# Side-chain preferences at the interface of an antibody Fv and an ABM domain

The starting design is an antibody Fv modelled against a largely helical face of an ABM domain-containing protein from Bacteroidota.

Target sequence: MLIRLVKMHFSADSVAKFKETFQAVQPKIAAFKGCSAVQLLQDNTNPDVFFTISHWEDEQHLEDYRQSPLFRETWAIVKPMFLSKAEAWSLLAP

Starting design: VH: QVQLVQSGAEVKKPGSSVKVSCKASGYTSTKTTWNWVRQAPGQGLEYLGIIITDNGYINYNEKFKGRVTITADKSTSTAYMELSSLRSEDTAVYYCARESEDDYKKGPGISVWGQGTMVTVSS VL: DVVMTQSPLSLPVTLGQPASISCRSSQSLDERLLSLLLYWFQQRPGQSPRRLIYQASNRDSGVPDRFSGSGSGTDFTLKISRVEAEDVGVYYCMQDIQGSATFGQGTKLEIK

Predicted starting complex, target first:
Amino acid sequence: MLIRLVKMHFSADSVAKFKETFQAVQPKIAAFKGCSAVQLLQDNTNPDVFFTISHWEDEQHLEDYRQSPLFRETWAIVKPMFLSKAEAWSLLAP
Amino acid sequence: QVQLVQSGAEVKKPGSSVKVSCKASGYTSTKTTWNWVRQAPGQGLEYLGIIITDNGYINYNEKFKGRVTITADKSTSTAYMELSSLRSEDTAVYYCARESEDDYKKGPGISVWGQGTMVTVSS
Amino acid sequence: DVVMTQSPLSLPVTLGQPASISCRSSQSLDERLLSLLLYWFQQRPGQSPRRLIYQASNRDSGVPDRFSGSGSGTDFTLKISRVEAEDVGVYYCMQDIQGSATFGQGTKLEIK
């Protein structure tokens, strides 16, 4: 199982719109083949910093999602809301 | 080729329950999104709800006020929709639907439909 | 709640002429997202629904190229460039947001 962690730092004015966007697409992301979990988390200290945690069967299933219209259009919508470059990690259990 | 085969027609009395089954065959994916839709005679399509089997996500159309229950059995590749406290207005064809294998890289969708199950509620 | 409003609800068309069906979403999300989650279905008499268009404008496999979909903002259109006898049936738009799909009322296309 592969865990994908994405850190995003939004402009304060964009946070409400980002949450709305994620709520709209979260079930569609969770429905992708090989996806077993999708979760949004907010930083305890900085309310403009968010993380997504998603669980994938393997790297190929994650890549298929990342090449999908769902990912590409969603990213195109949210990327202009960032204050800094998003960071991402693909993680395995030790 | 992916196919969805539903259980046969049912005649029910008001106040009873019905459970319709939908069996998938010919697919290679273990991830399943099961949608249920109904259509009263001469009427339009009405969404009932969804289950995503791998993460247990469930959502129901609010109109049914907790009367609908959707479940799935991964070992038999079968989903179920149960509607309780039946009324004459529940007379309809009930469809299951899910994405095809071709939808895998296009994103989740509703493209493969079962043949429908006629449920008649009458006294 | 999301409401999908179709127009017209009844569409008599002369064989070989164009047809156009409109659908409006009540959602206020970004239009790219509304398009991404917008579908068209055809239901011929006595049959299960068949998906024609996914993501507002993409034809499904085996759908004739006389069918086309487009959208702008909350307004979406299905066009048939030249109606054929096999096109008789009811057409539905659908939007799948938050894992809850909502269908339009349907447009009954008939040959007059």

Every structure and binding effect described here is computed, and none is measured. Binder residues carry the prefix VH or VL and are numbered sequentially along each chain, not by an antibody scheme. Residues without a prefix belong to the target.

The first VL binding loop lies across two helical stretches of the target, E20 to K28 and P69 to I77. VL D96 forms a salt bridge with K28, and VL Q98 makes a backbone hydrogen bond with A24. The VH loops cover P27 to A31 and the loop that follows, containing F32 and K33. Each mutant is built from and compared with the parent sequence, meaning the best design so far.

## The VH loops around A31, F32 and K33

The first mutant combines VH K31F, VH P108V and VL L36N. In the parent, the lysine hydrogen-bonds to the backbone of A30 and C35, the proline rests on K28, A31 and F32, and the leucine covers P69, L70 and E73. Once these replacements are made, the binder is predicted to grip the target far more loosely than the parent sequence does. No reliable pose emerges. Disturbing several patches at once may be too much, but no single replacement can be blamed.

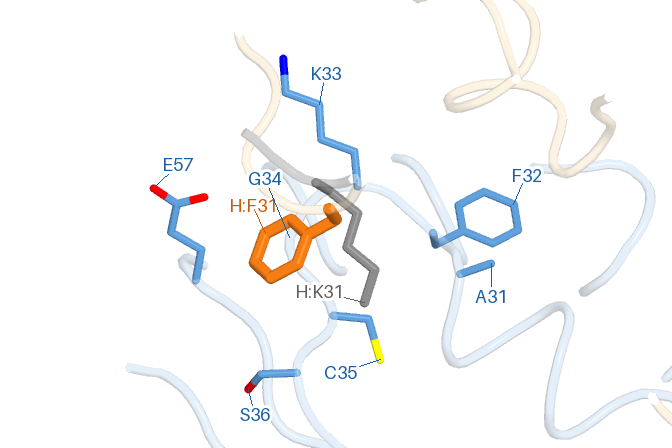
VH K31F laid onto the parent pose near target A31 to S36, with the old side chain gray, the new one orange and target residues blue. Dashes in these pictures mark polar contacts in a single prediction; the text goes by what most predictions agree on, which may be fewer bonds.

VH S29F, VH Y104S and VL I97V alter a serine that grazes K33, a tyrosine that leans on it and an isoleucine against A24. In the model, this mutant performs on par with the parent sequence, which is retained. VH S104 still meets K33 and VL V97 still meets A24, suggesting that smaller side chains can suffice here. The phenylalanine finds no lasting contact, and VL L33 loses V25.

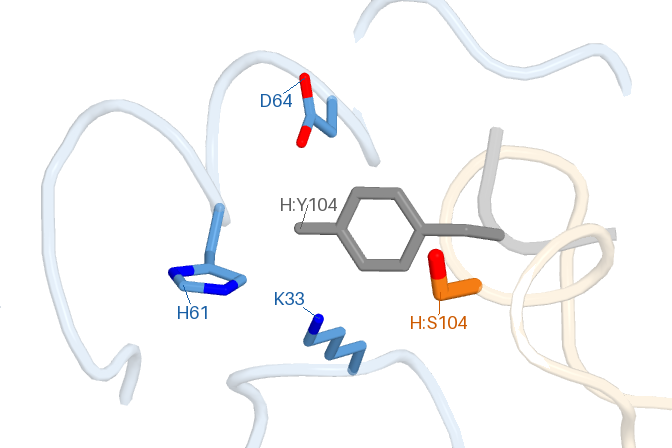
VH Y104S beside target K33, H61 and D64.

VH Y104S recurs with VH K106G and VL I97L, at positions that respectively touch K33, lack a stable partner and touch A24. After these replacements, the binder is expected to lose affinity relative to the parent sequence. The serine and glycine only brush F32, the leucine leaves A24, and VH P108 no longer rests against K28. Glycine may loosen the third VH loop, or A24 may suit β-branched isoleucine and valine better than leucine.

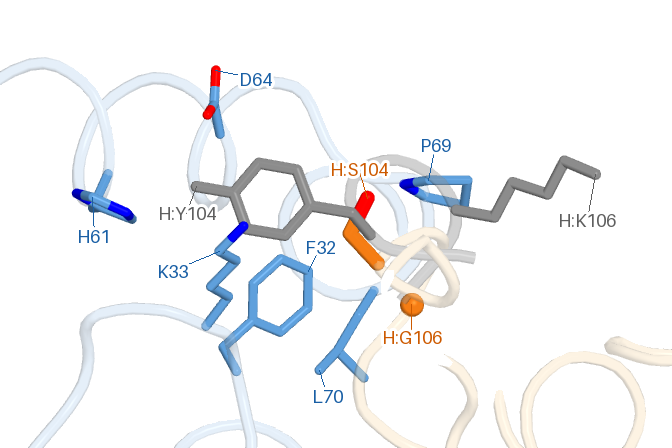
VH Y104S and VH K106G with target F32, K33, P69 and L70.

VH S29F, VH Y104K and VH P108S change two neighbours of K33 and the proline over K28, A31 and F32. Together they greatly weaken predicted binding. The model settles on no dependable arrangement, so contacts cannot explain the loss.

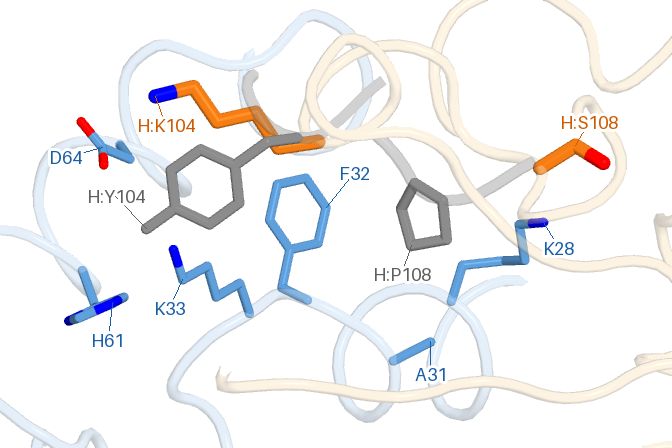
VH Y104K and VH P108S laid onto the parent pose near target K28, A31, F32 and K33.

## The helical face and its margins

VH E99R, VL D30E and VL L33M replace a glutamate with no stable target contact, an aspartate on I77 and a leucine on T21 and V25. With these in place, the modelled grip is far looser than that of the parent sequence. The pose is uncertain, though one possibility is that arginine brings unwelcome bulk or positive charge to the base of the third VH loop.

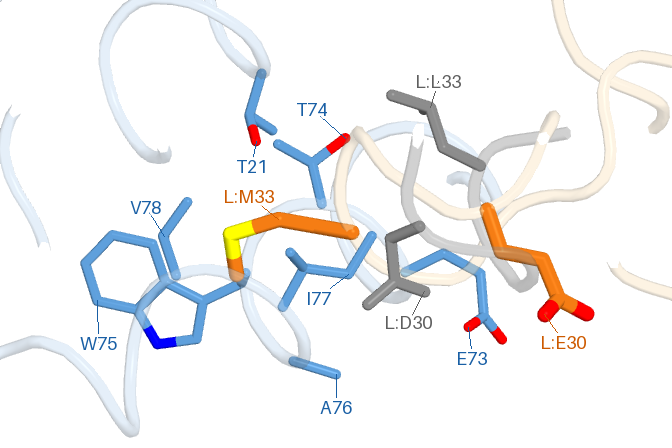
VL L33M and VL D30E laid onto the parent pose near target T21 and E73 to V78.

The next mutant carries VH D54L, VL Q55Y and VL D96G. The original residues respectively skim C35 and S36, lie against P69 and pair with the charge of K28. It is predicted to perform far worse than the parent sequence, and its placement is unresolved. Glycine cannot form the salt bridge to K28, which is a plausible cause, although the other replacements may contribute.

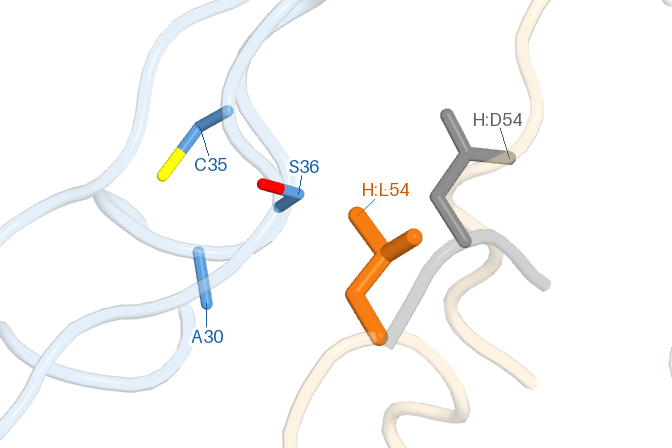
VH D54L near target A30, C35 and S36.

VH I52F enlarges a side chain resting on A31, while VH K106G removes one with no regular partner. The binder shows a computed loss in affinity relative to the parent sequence. Without a trustworthy pose, crowding by the ring and added loop flexibility both remain conjectures.

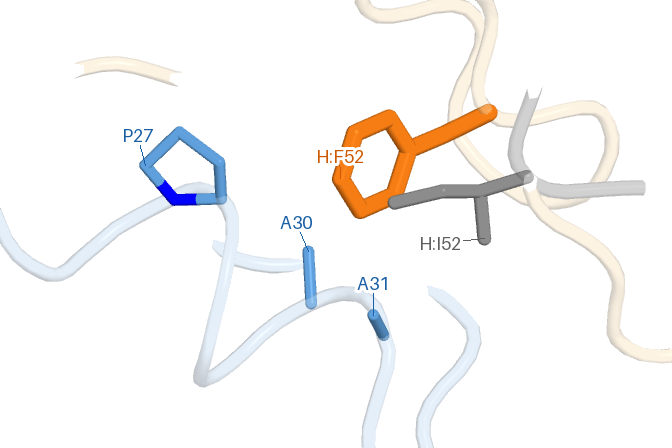
VH I52F near target P27, A30 and A31.

VH S29G, VL D30E and VL L33I affect, in turn, a slight contact with K33, a contact with I77 and the packing against T21 and V25. These replacements weaken predicted binding. The glycine has no steady partner, but the glutamate keeps I77, and the isoleucine keeps T21 and V25 while adding I77. The contacts offer no clear reason for the decline.

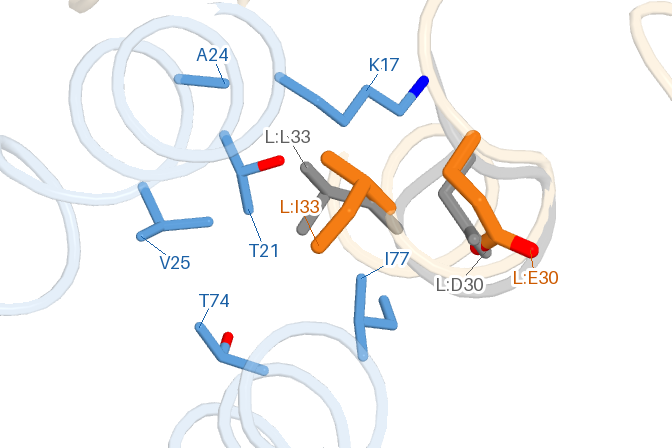
VL L33I and VL D30E with target T21, V25 and I77.

VH I52V shortens the side chain on A31, and VL L29W enlarges the one on E20. Once both are made, the binder is expected to hold the target more loosely than the parent sequence does. No convincing complex is obtained. Both larger and smaller residues at VH 52 have now accompanied losses, which hints at a preference for isoleucine, although neither is tested alone.

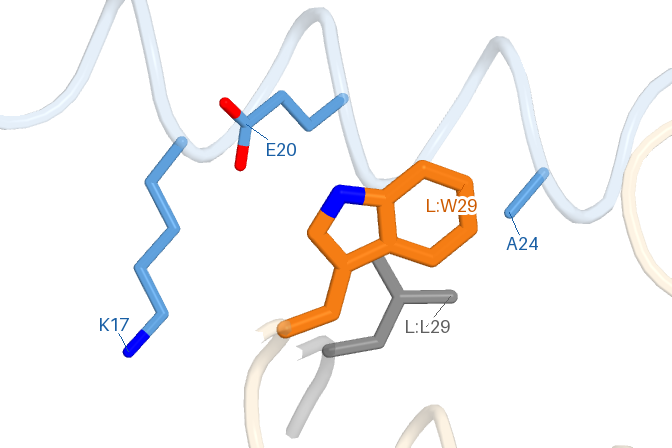
VL L29W near target K17, E20 and A24.

## The surface around K28 and L70

VH S29W, VH P108W and VL D30V replace the serine near K33, the proline over K28, A31 and F32, and the aspartate on I77. The mutant performs worse than the parent sequence in the calculation. Its pose is doubtful, so the idea that the tryptophans are too large for these sites is only an inference.

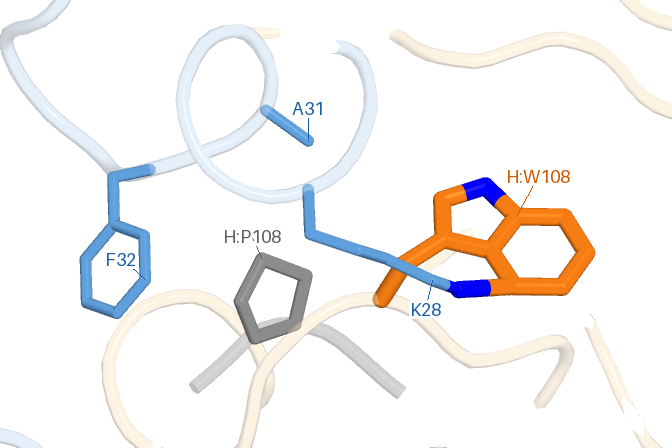
VH P108W near target K28, A31 and F32.

VH K106Y, VH P108S and VL L37F change the unengaged lysine, the same proline and a leucine that touches only K28. After these replacements, the binder shows a predicted gain in affinity, and this mutant becomes the parent sequence. VL F37 spans V25, K28 and L70, whereas the tyrosine has no stable contact, the serine only grazes K28, and VL Q98 loses Q23. The phenyl ring, suited to covering aliphatic side chains from both helices, is the likeliest contributor, but its effect is not isolated.

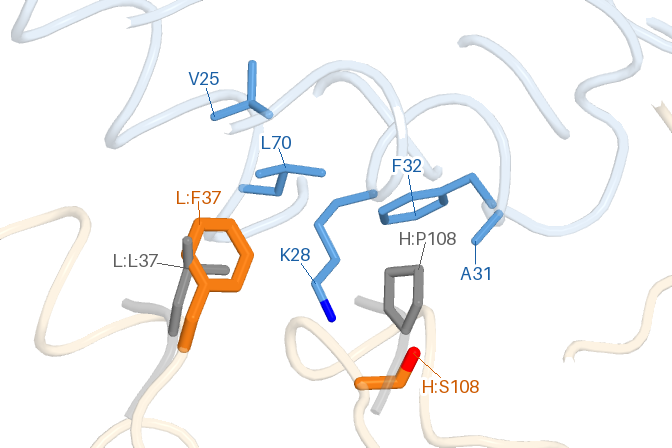
VH P108S and VL L37F with target V25, K28, A31, F32 and L70.

VH E99P, VH Y104R and VL F37L replace the noncontacting glutamate, the tyrosine on K33 and the ring spanning V25, K28 and L70. The combination weakens computed binding relative to the new parent sequence. The leucine reaches only K28, and VH K31 loses its hold on A30, A31 and F32. New contacts, including a backbone hydrogen bond between VH R104 and K33, apparently do not compensate. The result is consistent with a need for the ring at VL 37.

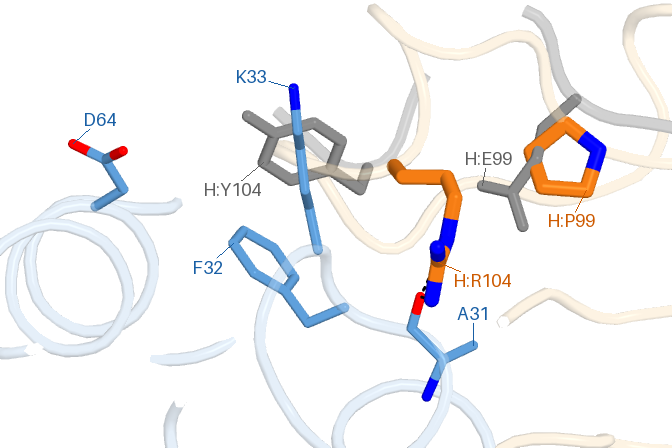
VH Y104R and VH E99P with target A31, F32, K33 and D64.

VH E99P is next paired with VL S35R, and neither original residue engages the target steadily. With both replacements made, the binder is predicted to grip more tightly than the parent sequence, and both are carried forward. Neither new residue makes a lasting contact, so any explanation is indirect. Proline may stiffen the third VH loop, or the added net positive charge may help.

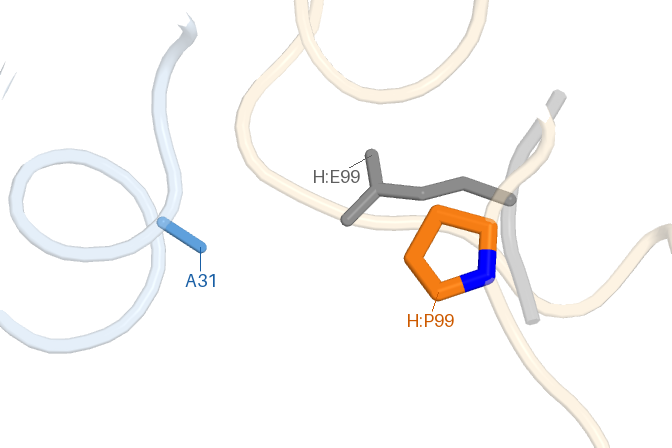
VH E99P near target A31.

VH Y106H, VL F37V and VL Y39R alter a tyrosine that now rests on P69, the ring on V25, K28 and L70, and a tyrosine just reaching K28. In the model, this mutant performs far worse than the parent sequence. The histidine merely brushes F32, the valine retains only K28, and the arginine has no stable partner. Lost hydrophobic coverage again seems likely to matter, perhaps compounded by a positive charge near K28.

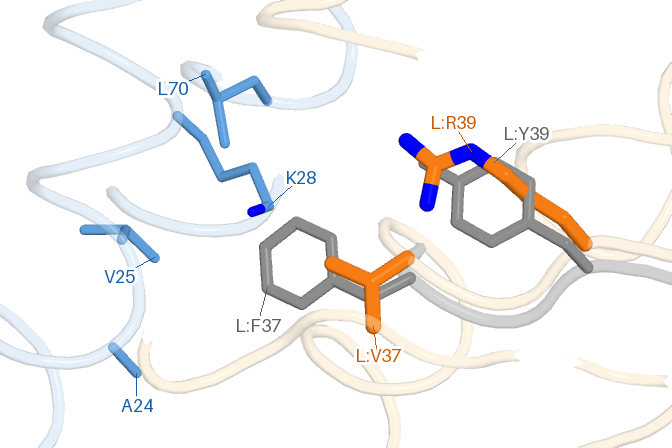
VL F37V and VL Y39R with target A24, V25, K28 and L70.

## The VH edge from A30 to V38

VH N55H and VL R32Y replace an asparagine that now only skims A30 and S36 and an arginine lying on I77. The binder shows a predicted loss in affinity relative to the parent sequence. This occurs even though the histidine hydrogen-bonds to the backbone of A30, C35 and V38, and VL R35 gains a salt bridge with E73. The tyrosine leaves I77 and scarcely reaches E73, while VL F37 loses V25, so the cost on the VL side may outweigh the new polar contacts.

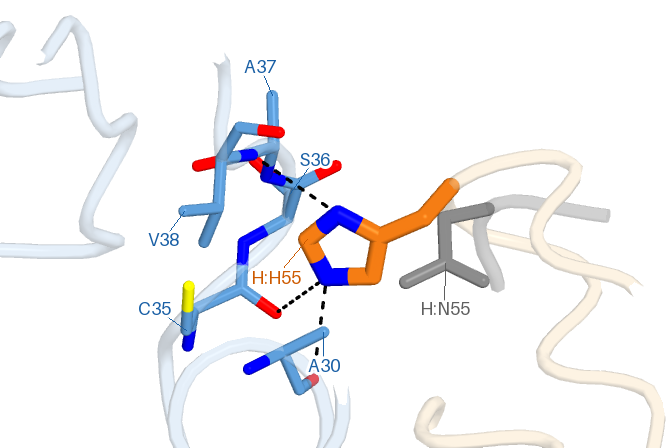
VH N55H with target A30 and C35 to V38.

VH N55W, VH Y106V and VH G107M change that asparagine, the tyrosine on P69 and a glycine lightly touching the surface around K28 and F32. They leave predicted binding essentially unchanged, and the parent sequence stays. The tryptophan covers Q26, P27 and A30 and bonds to the V38 backbone, while the methionine meets K28, F32 and L70. The valine gives up P69, which may offset these additions.

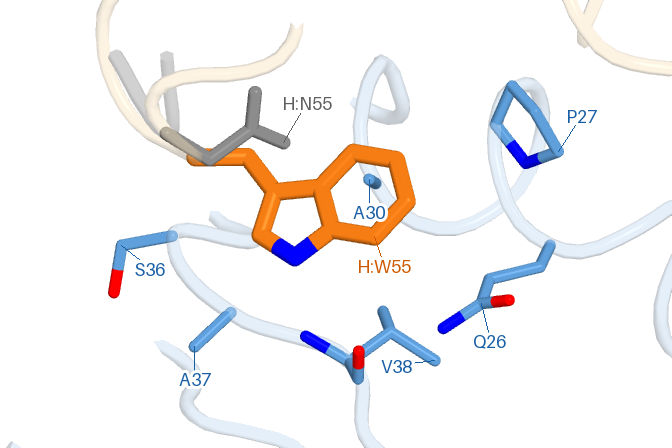
VH N55W with target Q26, P27, A30 and S36 to V38.

VH N55F and VL F37W enlarge the asparagine near A30 and S36 and the ring on V25, K28 and L70. Once they are made, the binder is expected to grip about as tightly as the parent sequence, and neither is kept. VH F55 lies against A30, A37 and V38. VL W37 preserves the old ring's contacts and adds A24, but VL I97 loses A24, suggesting that packing is largely redistributed.

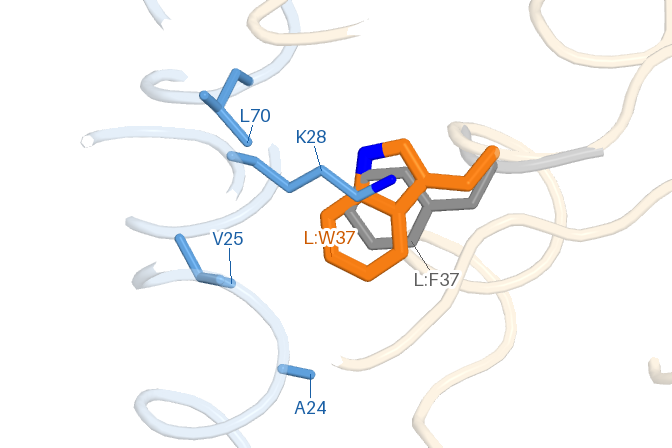
VL F37W with target A24, V25, K28 and L70.

VH K31M, VH T33V and VH Y104R replace a lysine bonded to the backbone of A30 and C35, a threonine grazing A31 and a tyrosine that touches K33 and now shares a backbone hydrogen bond with it. This mutant is predicted to perform better than the parent sequence and takes its place. The methionine makes no steady contact, but the valine settles against A31. The arginine keeps the K33 interactions and adds a hydrogen bond to the A31 backbone, while VH E101 gains a salt bridge with K33. These gains plausibly outweigh the lysine's lost bonds, although the credit cannot be divided among the replacements.

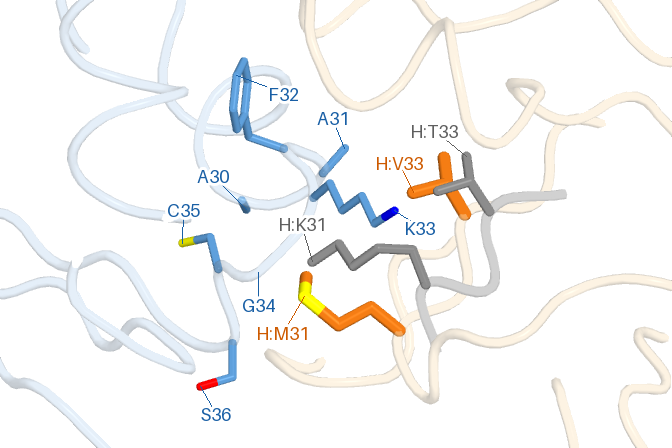
VH K31M and VH T33V with target A30 to S36.

## The interface as a whole

This last mutant is the best design overall, with far better predicted binding than the start and an interface modelled with moderate confidence. It carries VH K31M, VH T33V, VH E99P, VH Y104R, VH K106Y, VH P108S, VL S35R and VL L37F.

Final design: VH: QVQLVQSGAEVKKPGSSVKVSCKASGYTSTMTVWNWVRQAPGQGLEYLGIIITDNGYINYNEKFKGRVTITADKSTSTAYMELSSLRSEDTAVYYCARPSEDDRKYGSGISVWGQGTMVTVSS VL: DVVMTQSPLSLPVTLGQPASISCRSSQSLDERLLRLFLYWFQQRPGQSPRRLIYQASNRDSGVPDRFSGSGSGTDFTLKISRVEAEDVGVYYCMQDIQGSATFGQGTKLEIK

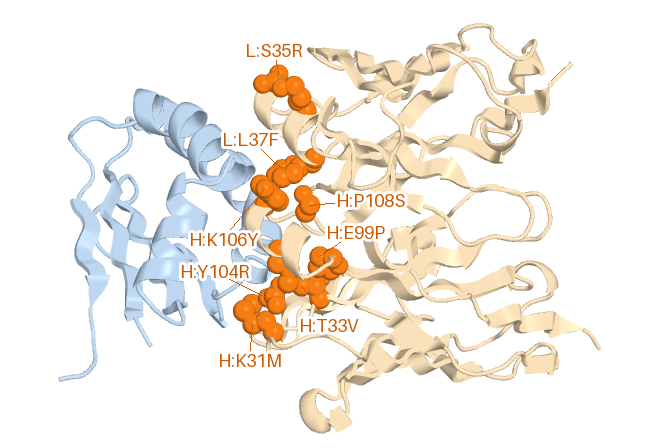
The whole final complex, with the target pale blue, the binder pale orange and side chains that differ from the start as orange spheres.

Because every mutant combines replacements, preferences at single positions remain inferences. On the helical face, the predictions favor an aromatic residue at VL 37 to span V25, K28 and L70, with phenylalanine sufficient, and an acidic residue at VL 96 to pair with K28. Around these, they favor keeping VL D30, VL R32 and VL L33 against I77, VL L36 and VH Y106 against P69, and a β-branched residue at VL 97 against A24.

On the VH side, the predictions favor aliphatic residues at VH 33 and VH 52 for A31 and P27, together with arginine at VH 104 and glutamate at VH 101 to engage the backbone and charge of K33. VH P99 and VL R35 are favored as a pair despite lacking steady contacts. The changes to avoid are those that accompany predicted losses: a smaller aliphatic residue at VL 37, removal of the VL 96 carboxylate, glycine at VH 106, and arginine at VH 99 or VL 39. Extra contacts from VH 55 toward V38 bring no predicted gain in any combination tried, so a larger contact surface alone is a poor guide for this target.